Designing a minibinder against Prolixibacter superoxide dismutase

The binder covered a mostly helical surface of superoxide dismutase from Prolixibacter, where valine, leucine and tyrosine side chains lay among polar and charged ones, with short loops alongside. All structures and binding effects described here were computed, and none was tested in the laboratory.

Target sequence: MKKLVFITLFALLAMLSGEAKAHCEIPCGIYGDSLRIQLLKEDIHTVEKSMQMVTQLSGETPVNYNQLVRWVTNKDVHATKIQDVATQYFMFQRIKVSDDPEQQKKNAKMLGLLHELCVYAMKAKQTTDLKYIGMMNDVVDKFAALYFEEAEHNHSH

Starting binder, 63 residues: QSSDDEEAIDALSDDQLRVLIRVLAEHDGDRDLRAQFQALKDSKADLATLRRQLKAIIRKAQS

Modelled complex:
């Protein structure tokens, strides 16, 4: 966390300085990636809370239908945010197309995990079954382990 | 505010509408309402019919 605080401070200063220089004076990719993993986990938690609230509110007497509908919608908004981070950030921008066969194998595993995450998020839109929360968290943990293992390899010799 | 509830239901996607009907069929504390929601869940009605009938059930329950 100490490094994250310094990286955040540098990122803020660079934004204030305008076109400070080459992509980033700080290795923003690794720390930005870490923040995006945390964002995925926060969105998964929000989907979980929404599923629980939908179940709880539907059992109240009388049912507050407006609140119930809002939680049904909130569930899906956050499931979509999971899909957006998985695709727009990781799949499209962070996993590079490569001619190296070993990198191609690692990429295939990471892309497979991102695909599973998107499918489980899609299924979470169709249900309140909490099993998809565990499945999504498990996939995010496996993806992060593989992704940051690769980042460590690229920085070490 | 039954008109606000009906507008919210109209805005739901197909999946969201089916989730809503399912949870009401499973959990609503009123036995007669729960049976009506269960009948709606088990129908093979199209989306427009599901929305109309769900709104009718809720409107009657709130009157």
């Amino acid at each position: 966390m100490k490094k994250l605080v310094f990286i955040t401070l540098f990122a803020l200063l660079a934004m204030l300085s305008g076109e400070a220089k080459a992509h980033c004076e700080i290795p923003c990719g690794i720390y930005g990636d870490s923040l995006r993993i945390q964002l995925l986990k926060e969105d998964i938690h929000t989907v979980e809370k929404s599923m629980q609230m939908v179940t709880q509110l539907s059992g109240e007497t009388p049912v507050n239908y407006n609140q119930l509908v809002r939680w049904v919608t909130n569930k899906d908004v956050h499931a979509t945010k999971i899909q957006d981070v998985a695709t727009q950030y990781f799949m499209f921008q962070r996993i590079k197309v490569s001619d190296d066969p070993e990198q191609q194998k690692k990429n295939a595993k990471m892309l497979g995990l991102l695909h599973e995450l998107c499918v489980y998020a899609m299924k979470a839109k169709q249900t309140t079954d909490l099993k998809y929360i565990g499945m999504m968290n498990d996939v995010v943990d496996k993806f992060a382990a593989l992704y940051f293992e690769e980042a460590e390899h690229n920085h070490s010799h | 505010q039954s008109s606000d509830d009906e507008e919210a239901i109209d805005a739901l996607s197909d999946d969201q509408l089916r989730v809503l009907i399912r949870v009401l069929a499973e959990h609503d504390g009123d036995r007669d309402l729960r049976a009506q929601f269960q009948a709606l869940k088990d129908s093979k009605a199209d989306l427009a019919t599901l929305r109309r009938q769900l709104k009718a059930i809720i409107r009657k329950a709130q009157s």

At the outset, binder helix 2 supplied most of the contacts, reaching from target Asp76 and Gln126 across Leu68 to Ser58. Binder helices 1 and 4 both met target Tyr65. Each candidate carried several swaps and was compared with the parent sequence, meaning the best design up to that point. Residues below belong to the binder unless marked as the target's.

1. Arg22Ala+Ile58Phe was predicted to bind far more weakly than the starting parent. Alanine could not replace the arginine's hydrogen bond to the backbone of target Gln126. Phe58 still lay against target Tyr65, but Asp5, Ala8 and His27 each lost packing. New contacts from Leu20, Asp28 and Ala61 apparently did not compensate.

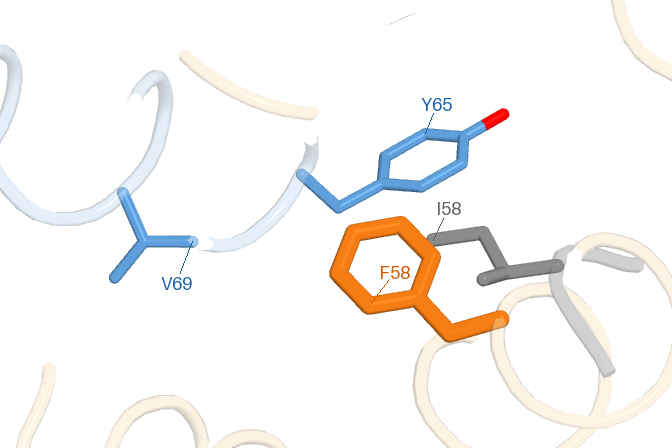
Ile58Phe beside target Tyr65 and Val69, with the old side chain gray, the new one orange and target residues blue. Each close-up shows one of several predicted models, with close polar atoms joined by dashes; a bond that most other predictions lack is treated as absent in the text.

2. Ile58Ala+Gln62Met was inferior by the score. Ala58 still reached target Tyr65, while position 62 traded a glancing contact with that ring for one with target Val63. Alanine may have buried less of the ring than isoleucine, although the two swaps were not separated.

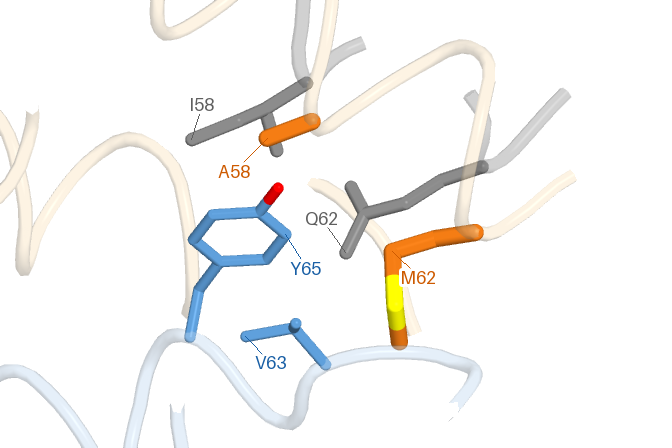
Ile58Ala+Gln62Met with target Val63 and Tyr65.

3. Asp4Thr+Val23Lys+Asp28Leu+Gly29Asp was predicted to destabilize the complex severely, and the binder could not be placed reliably. In the parent, Val23 had nestled against target Val54 and Ser58. Burying a long, charged lysine there would plausibly be costly, but the neighboring binder loop had changed too.

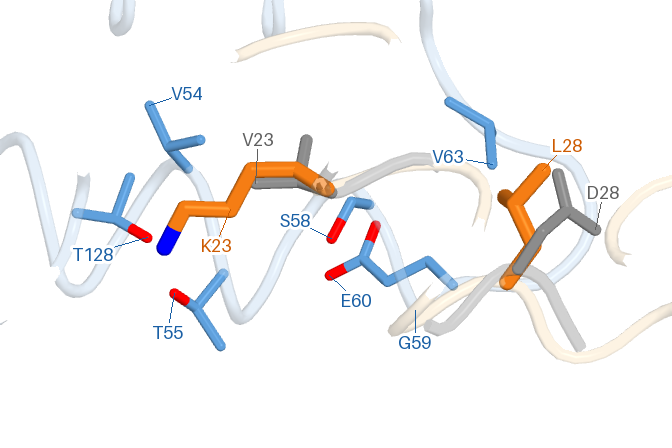
Val23Lys+Asp28Leu laid onto the parent's pose, near target Val54, Ser58 and Val63.

4. Leu12Ala+Asp15Tyr was expected to be a much weaker binder. Shortening loop residue 12 removed most of its hydrophobic contact with target Val69, and position 15 shifted from target Gln126 to Lys125. The lost leucine contact offered one explanation, despite added packing by Val19 and Leu20.

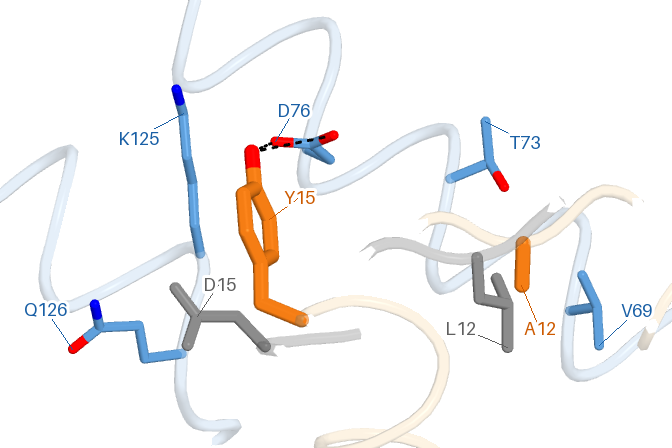
Leu12Ala+Asp15Tyr with target Val69, Lys125 and Gln126.

5. Asp15Glu+Val23Ala+Leu33Tyr+Gln62Trp was predicted to be very harmful. Ala23 scarcely reached target Val54 and Ser58, and Asp28 lost its backbone hydrogen bond to that serine. Glu15 gained a hydrogen bond to target Gln126 but brought negative charge near target Asp76. Neither new aromatic residue made a lasting contact, so poorer packing and repulsion seemed the likelier causes.

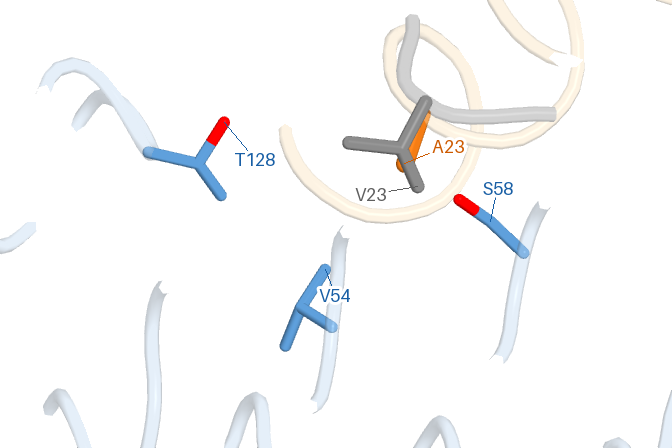
Val23Ala with target Val54, Ser58 and Thr128.

6. With Asp5Met+Asp28Lys, the design was predicted to bind more weakly. Met5 rested against target Tyr65 and Asn66, but the aspartate's hydrogen bond to the latter's backbone was gone. Position 28 also lost its backbone bond to target Ser58. Extra nonpolar contact seemed a poor exchange for these polar links.

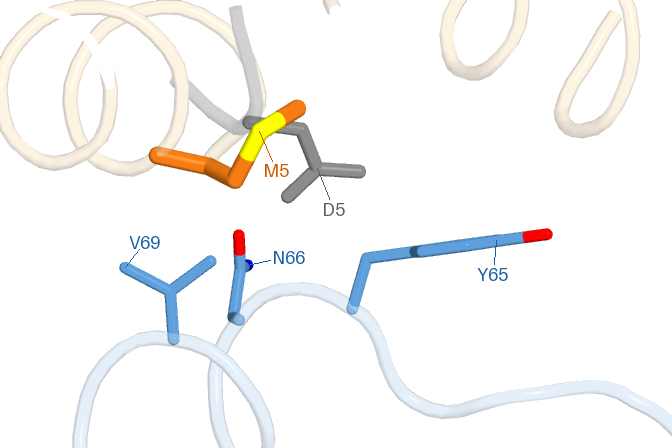
Asp5Met with target Tyr65, Asn66 and Val69.

7. Gln16Asp+Gly29Gln was predicted to stabilize the complex and became the parent sequence. In helix 2, Asp16 stayed against target Val72 and Asp76, giving up a hydrogen bond and placing two negative charges close together. Meanwhile, Ser13 formed a hydrogen bond to target Asp76, and Gln62 settled against target Tyr65. Gln29, like the glycine, only brushed target Gly59 and Thr61. The indirect gains may have mattered, since the swapped residues' own contacts did not explain the result.

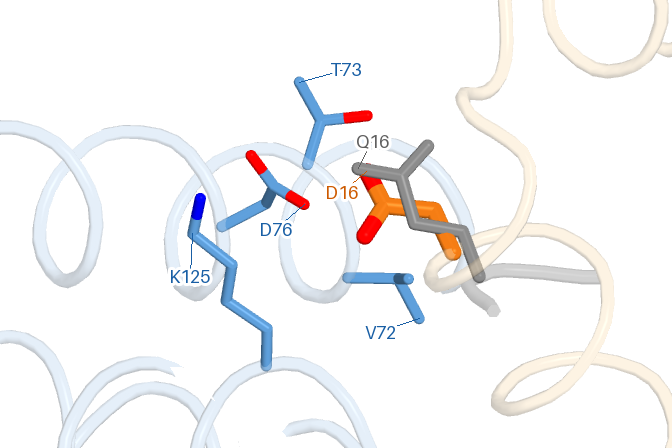
Gln16Asp with target Val72, Thr73, Asp76 and Lys125.

8. His27Gln+Ile58Leu was expected to be a weaker binder than the new parent. At the end of helix 2, Gln27 kept contact with target Ser58 but not Thr55. Leu58 remained on target Tyr65, while Gln62 left it and Leu24 lost target Val63. These modest changes in shape may have loosened the fit.

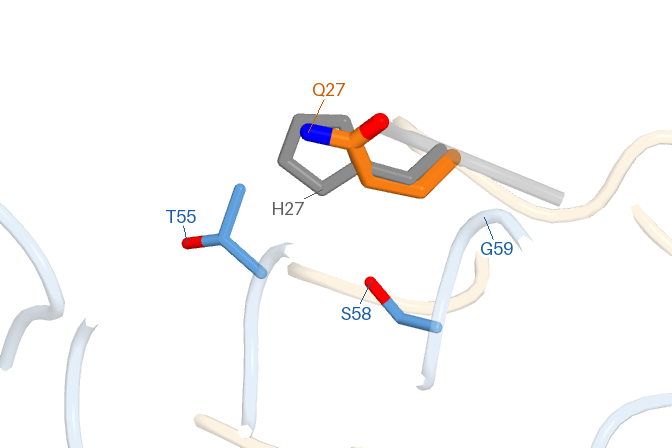
His27Gln with target Thr55, Ser58 and Gly59.

9. Ala8Pro+Leu20Glu+Leu24Ile+Gln29Gly was far inferior by the score, and no dependable binding arrangement emerged. The parent's Leu20 and Leu24 had both covered target Leu68, a nonpolar setting ill suited to glutamate. Proline could also have distorted helix 1 where it faced target Val69. No single swap could be blamed.

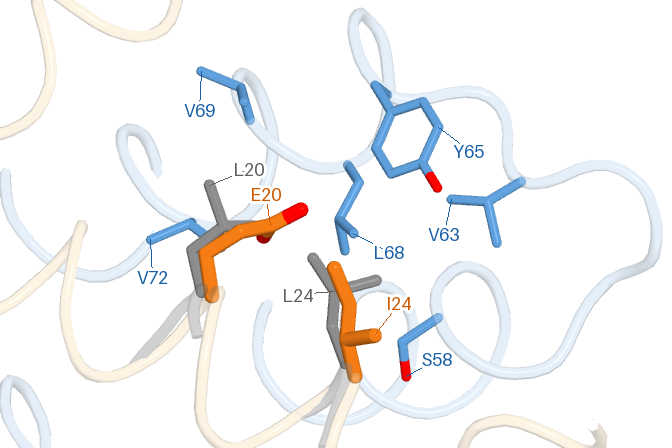
Leu20Glu+Leu24Ile laid onto the parent's pose, near target Val63, Tyr65 and Leu68.

10. Asp4Asn+Asp16Thr+His27Gln+Ala61Gly was predicted to destabilize the complex greatly. Thr16 retained target Val72 but lost Asp76, and Gln27 only skimmed the surface that histidine had covered. The Ser13 hydrogen bond and the Gln62 packing disappeared too. Any relief of charge repulsion at position 16 was apparently outweighed.

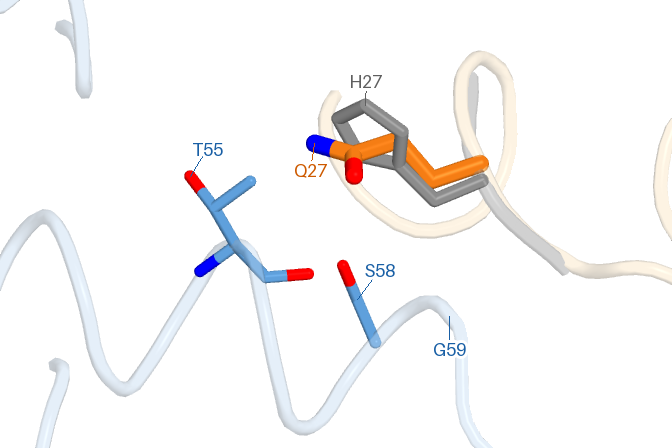
His27Gln beside target Thr55, Ser58 and Gly59.

11. Ile9Ala+Arg22Met+Asp28His+Ile58Val was predicted to be harmless but offered no gain, so the parent stayed. Met22 lay against target Thr127 in place of the arginine's bond to target Gln126. His28 met target Val63 and hydrogen-bonded to target Tyr65, which Val58 still touched. Gains and losses may have balanced.

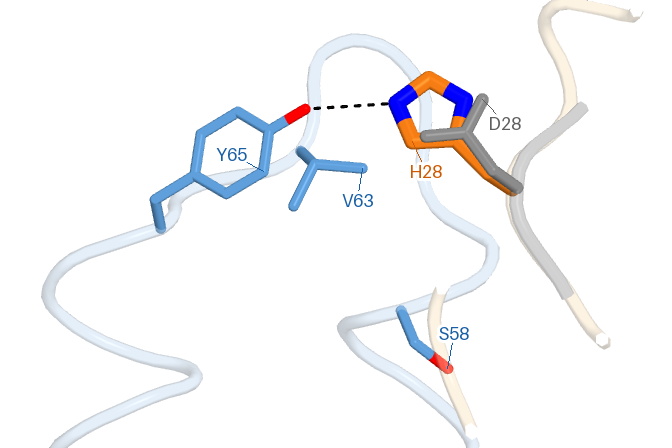
Asp28His with target Ser58, Val63 and Tyr65.

12. Gln29Lys+Ile58Val left predicted binding essentially unchanged and was not kept. Lys29 remained at the fringe, near target Gly59 and Thr61. Valine, branched like isoleucine but one carbon smaller, preserved the contact with target Tyr65.

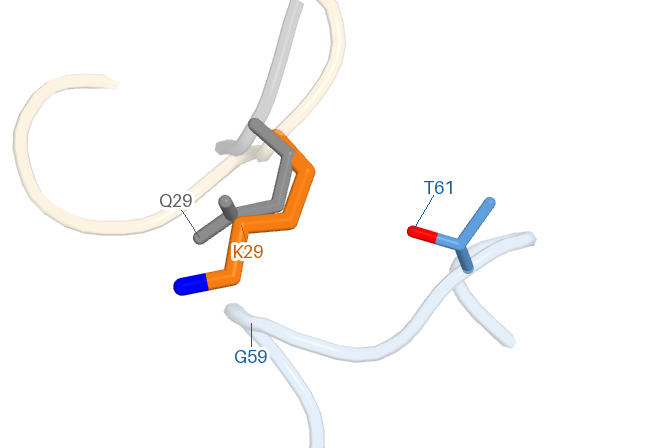
Gln29Lys with target Gly59 and Thr61.

13. Asp4Glu+Asp15Arg+Leu20Phe+Phe37Tyr was predicted to bind more tightly and was carried forward as the parent sequence. Arg15 turned a like-charge pairing with target Asp76 into a salt bridge, although it lay against the target's positive Lys125. Phe20 spanned target Tyr65, Leu68 and Val69, where leucine had reached only Leu68. From helix 3, the added hydroxyl of Tyr37 hydrogen-bonded to target Tyr65, while Glu4 stayed peripheral. Elsewhere, Val23 reached target Leu68 and Gln29 bonded to the backbone of target Gly59, but Ser13 lost its bond. Charge pairing, broader packing and the new hydrogen bonds could all have contributed.

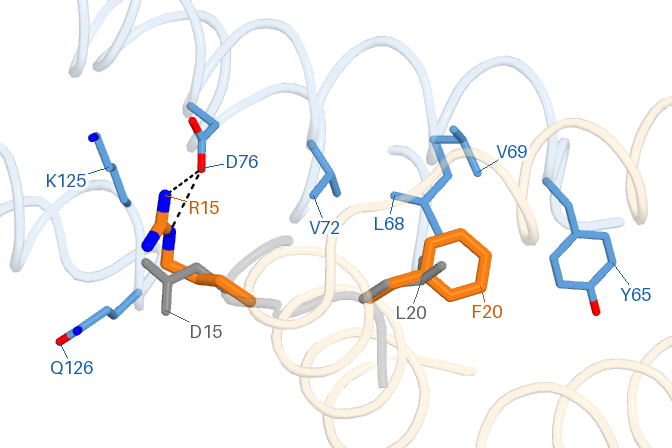
Asp15Arg+Leu20Phe with target Tyr65, Leu68, Val69, Asp76 and Lys125.

14. Asp16Tyr+Val23Tyr was expected to be a far weaker binder than this parent. The modeled binder moved, with Tyr16 against target Lys41, Glu42 and His45, and Tyr23 against target Ser34. The original site probably lacked room for one or both rings on helix 2.

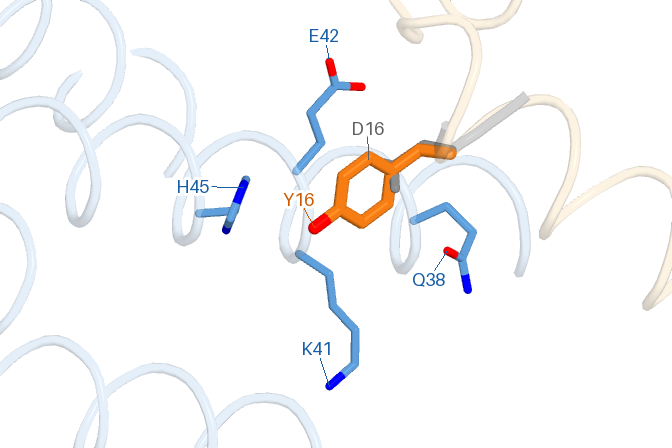
Asp16Tyr with target Lys41, Glu42 and His45, the parent binder laid onto the new pose.

15. For Asp5Ser+Ala8Leu+Asp16Lys+Asp28Met, the prediction was much weaker binding. Lysine might have seemed a natural partner for target Asp76, but it touched that residue without forming a salt bridge and lost target Val72. Val19 lost target Val72 and Gln126, and Met28 exchanged a backbone hydrogen bond for nonpolar contacts. Added packing by Phe20 and Val23 evidently did not make up the difference.

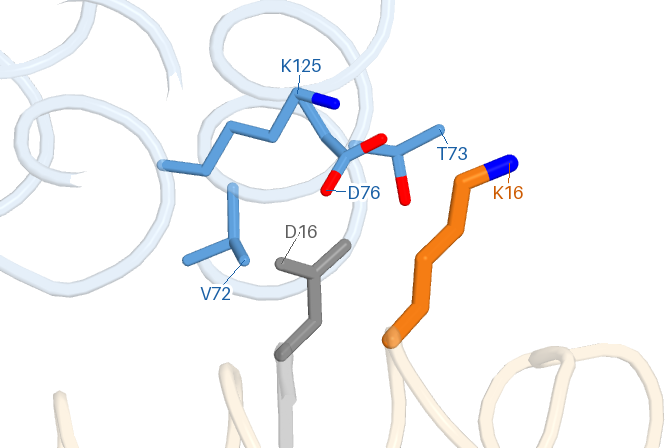
Asp16Lys with target Val72, Thr73, Asp76 and Lys125.

16. Leu50Lys+Ile58Val was level with the parent by the score and was not adopted. Position 50 in helix 4 had no lasting target contact in either form, and Val58 again met target Tyr65. The bond from Gln29 to target Gly59 vanished without an evident net cost.

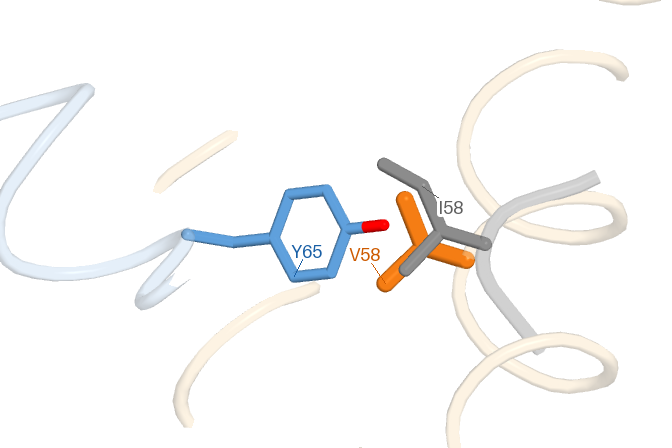
Ile58Val with target Tyr65.

17. Ile9Val+Ile58Val was predicted to be harmful. Position 9 still grazed target Val69, and position 58 still met target Tyr65. Val23 lost target Leu68 and Gln29 lost its hydrogen bond, while Leu12 and Ala61 gained contacts. Since candidate 11 had tolerated the even smaller Ala9 alongside Val58, albeit in an earlier parent, the cause remained unclear.

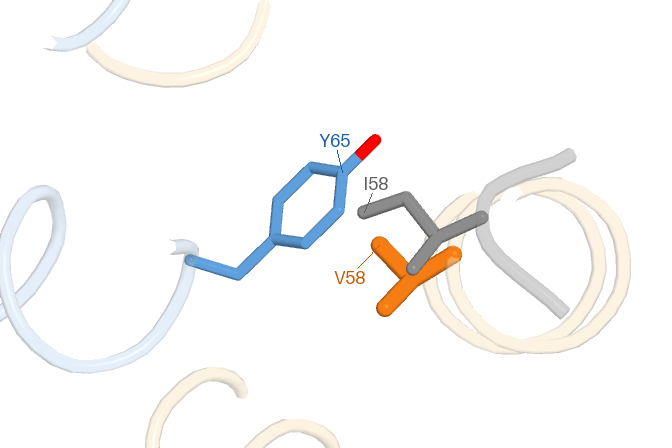
Ile58Val beside target Tyr65.

18. Asp16His+Ile58Tyr was predicted to destabilize the complex sharply, leaving the binder's placement uncertain. Both swaps put larger rings at positions already in contact, one facing target Val72 and Asp76 and the other target Tyr65. Crowding was plausible, but there was no reliable structure to confirm it.

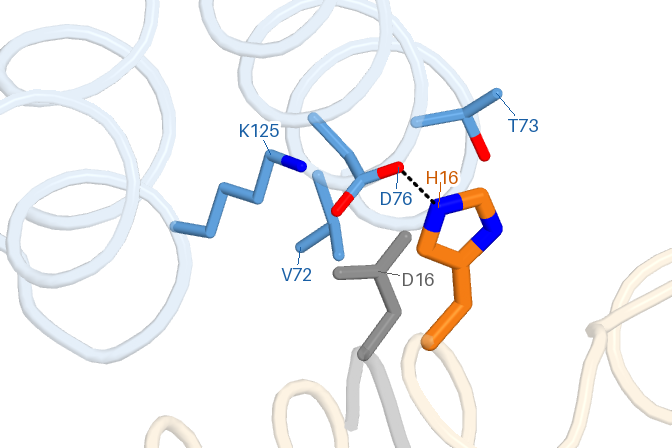
Asp16His with target Val72, Thr73, Asp76 and Lys125.

19. Glu4Leu+Ile9Phe was expected to bind about as well as the parent, which was retained. Both side chains stayed at the margin, Leu4 near target Tyr65 and Asn66, and Phe9 near target Val69. Helix 1 rearranged its hydrogen bonds to target Asn66 and lost some packing. Added hydrophobicity seemed to offer little with so little contact.

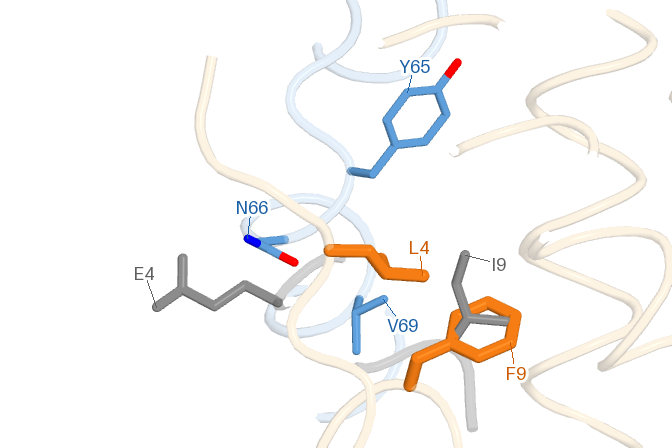
Glu4Leu+Ile9Phe with target Tyr65, Asn66 and Val69.

The best design overall was candidate 13, which differed from the start by Asp4Glu+Asp15Arg+Gln16Asp+Leu20Phe+Gly29Gln+Phe37Tyr. It was predicted to bind far more tightly than the starting binder, and its interface was modeled with confidence.

Final sequence: QSSEDEEAIDALSDRDLRVFIRVLAEHDQDRDLRAQYQALKDSKADLATLRRQLKAIIRKAQS

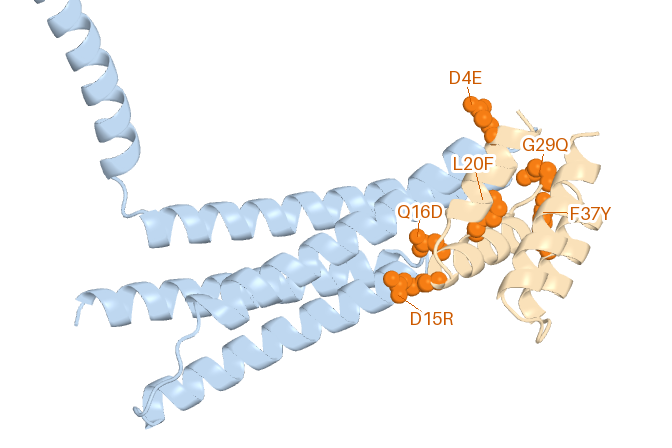
The whole final complex, with the target pale blue, the binder pale orange and side chains that differ from the start as orange spheres.

For this target, the predictions favored a hydrophobic face on helix 2, with Phe20, Val23 and Leu24 gathered around target Leu68, and Val19 beside target Val72. Every candidate that made position 23 smaller, charged or aromatic fared much worse, though always alongside other swaps. Ala8 and Leu12 covered target Val69. Target Tyr65 was best accompanied by a hydrogen-bonding Tyr37 and a branched aliphatic residue at position 58, where valine usually matched isoleucine.

Around this core, the predictions favored Arg15 opposite target Asp76, a compact Asp16 despite its charge, and His27 against target Thr55 and Ser58. Asp5, Arg22 and Asp28 supplied hydrogen bonds to the target's backbone, although the last two could be replaced together without net loss. The predictions disfavored candidates with charge at position 20 or 23, rings at 16, 23 or 58, or alanine in place of Leu12, and gave no reward for extra hydrophobicity at the peripheral positions 4 and 9.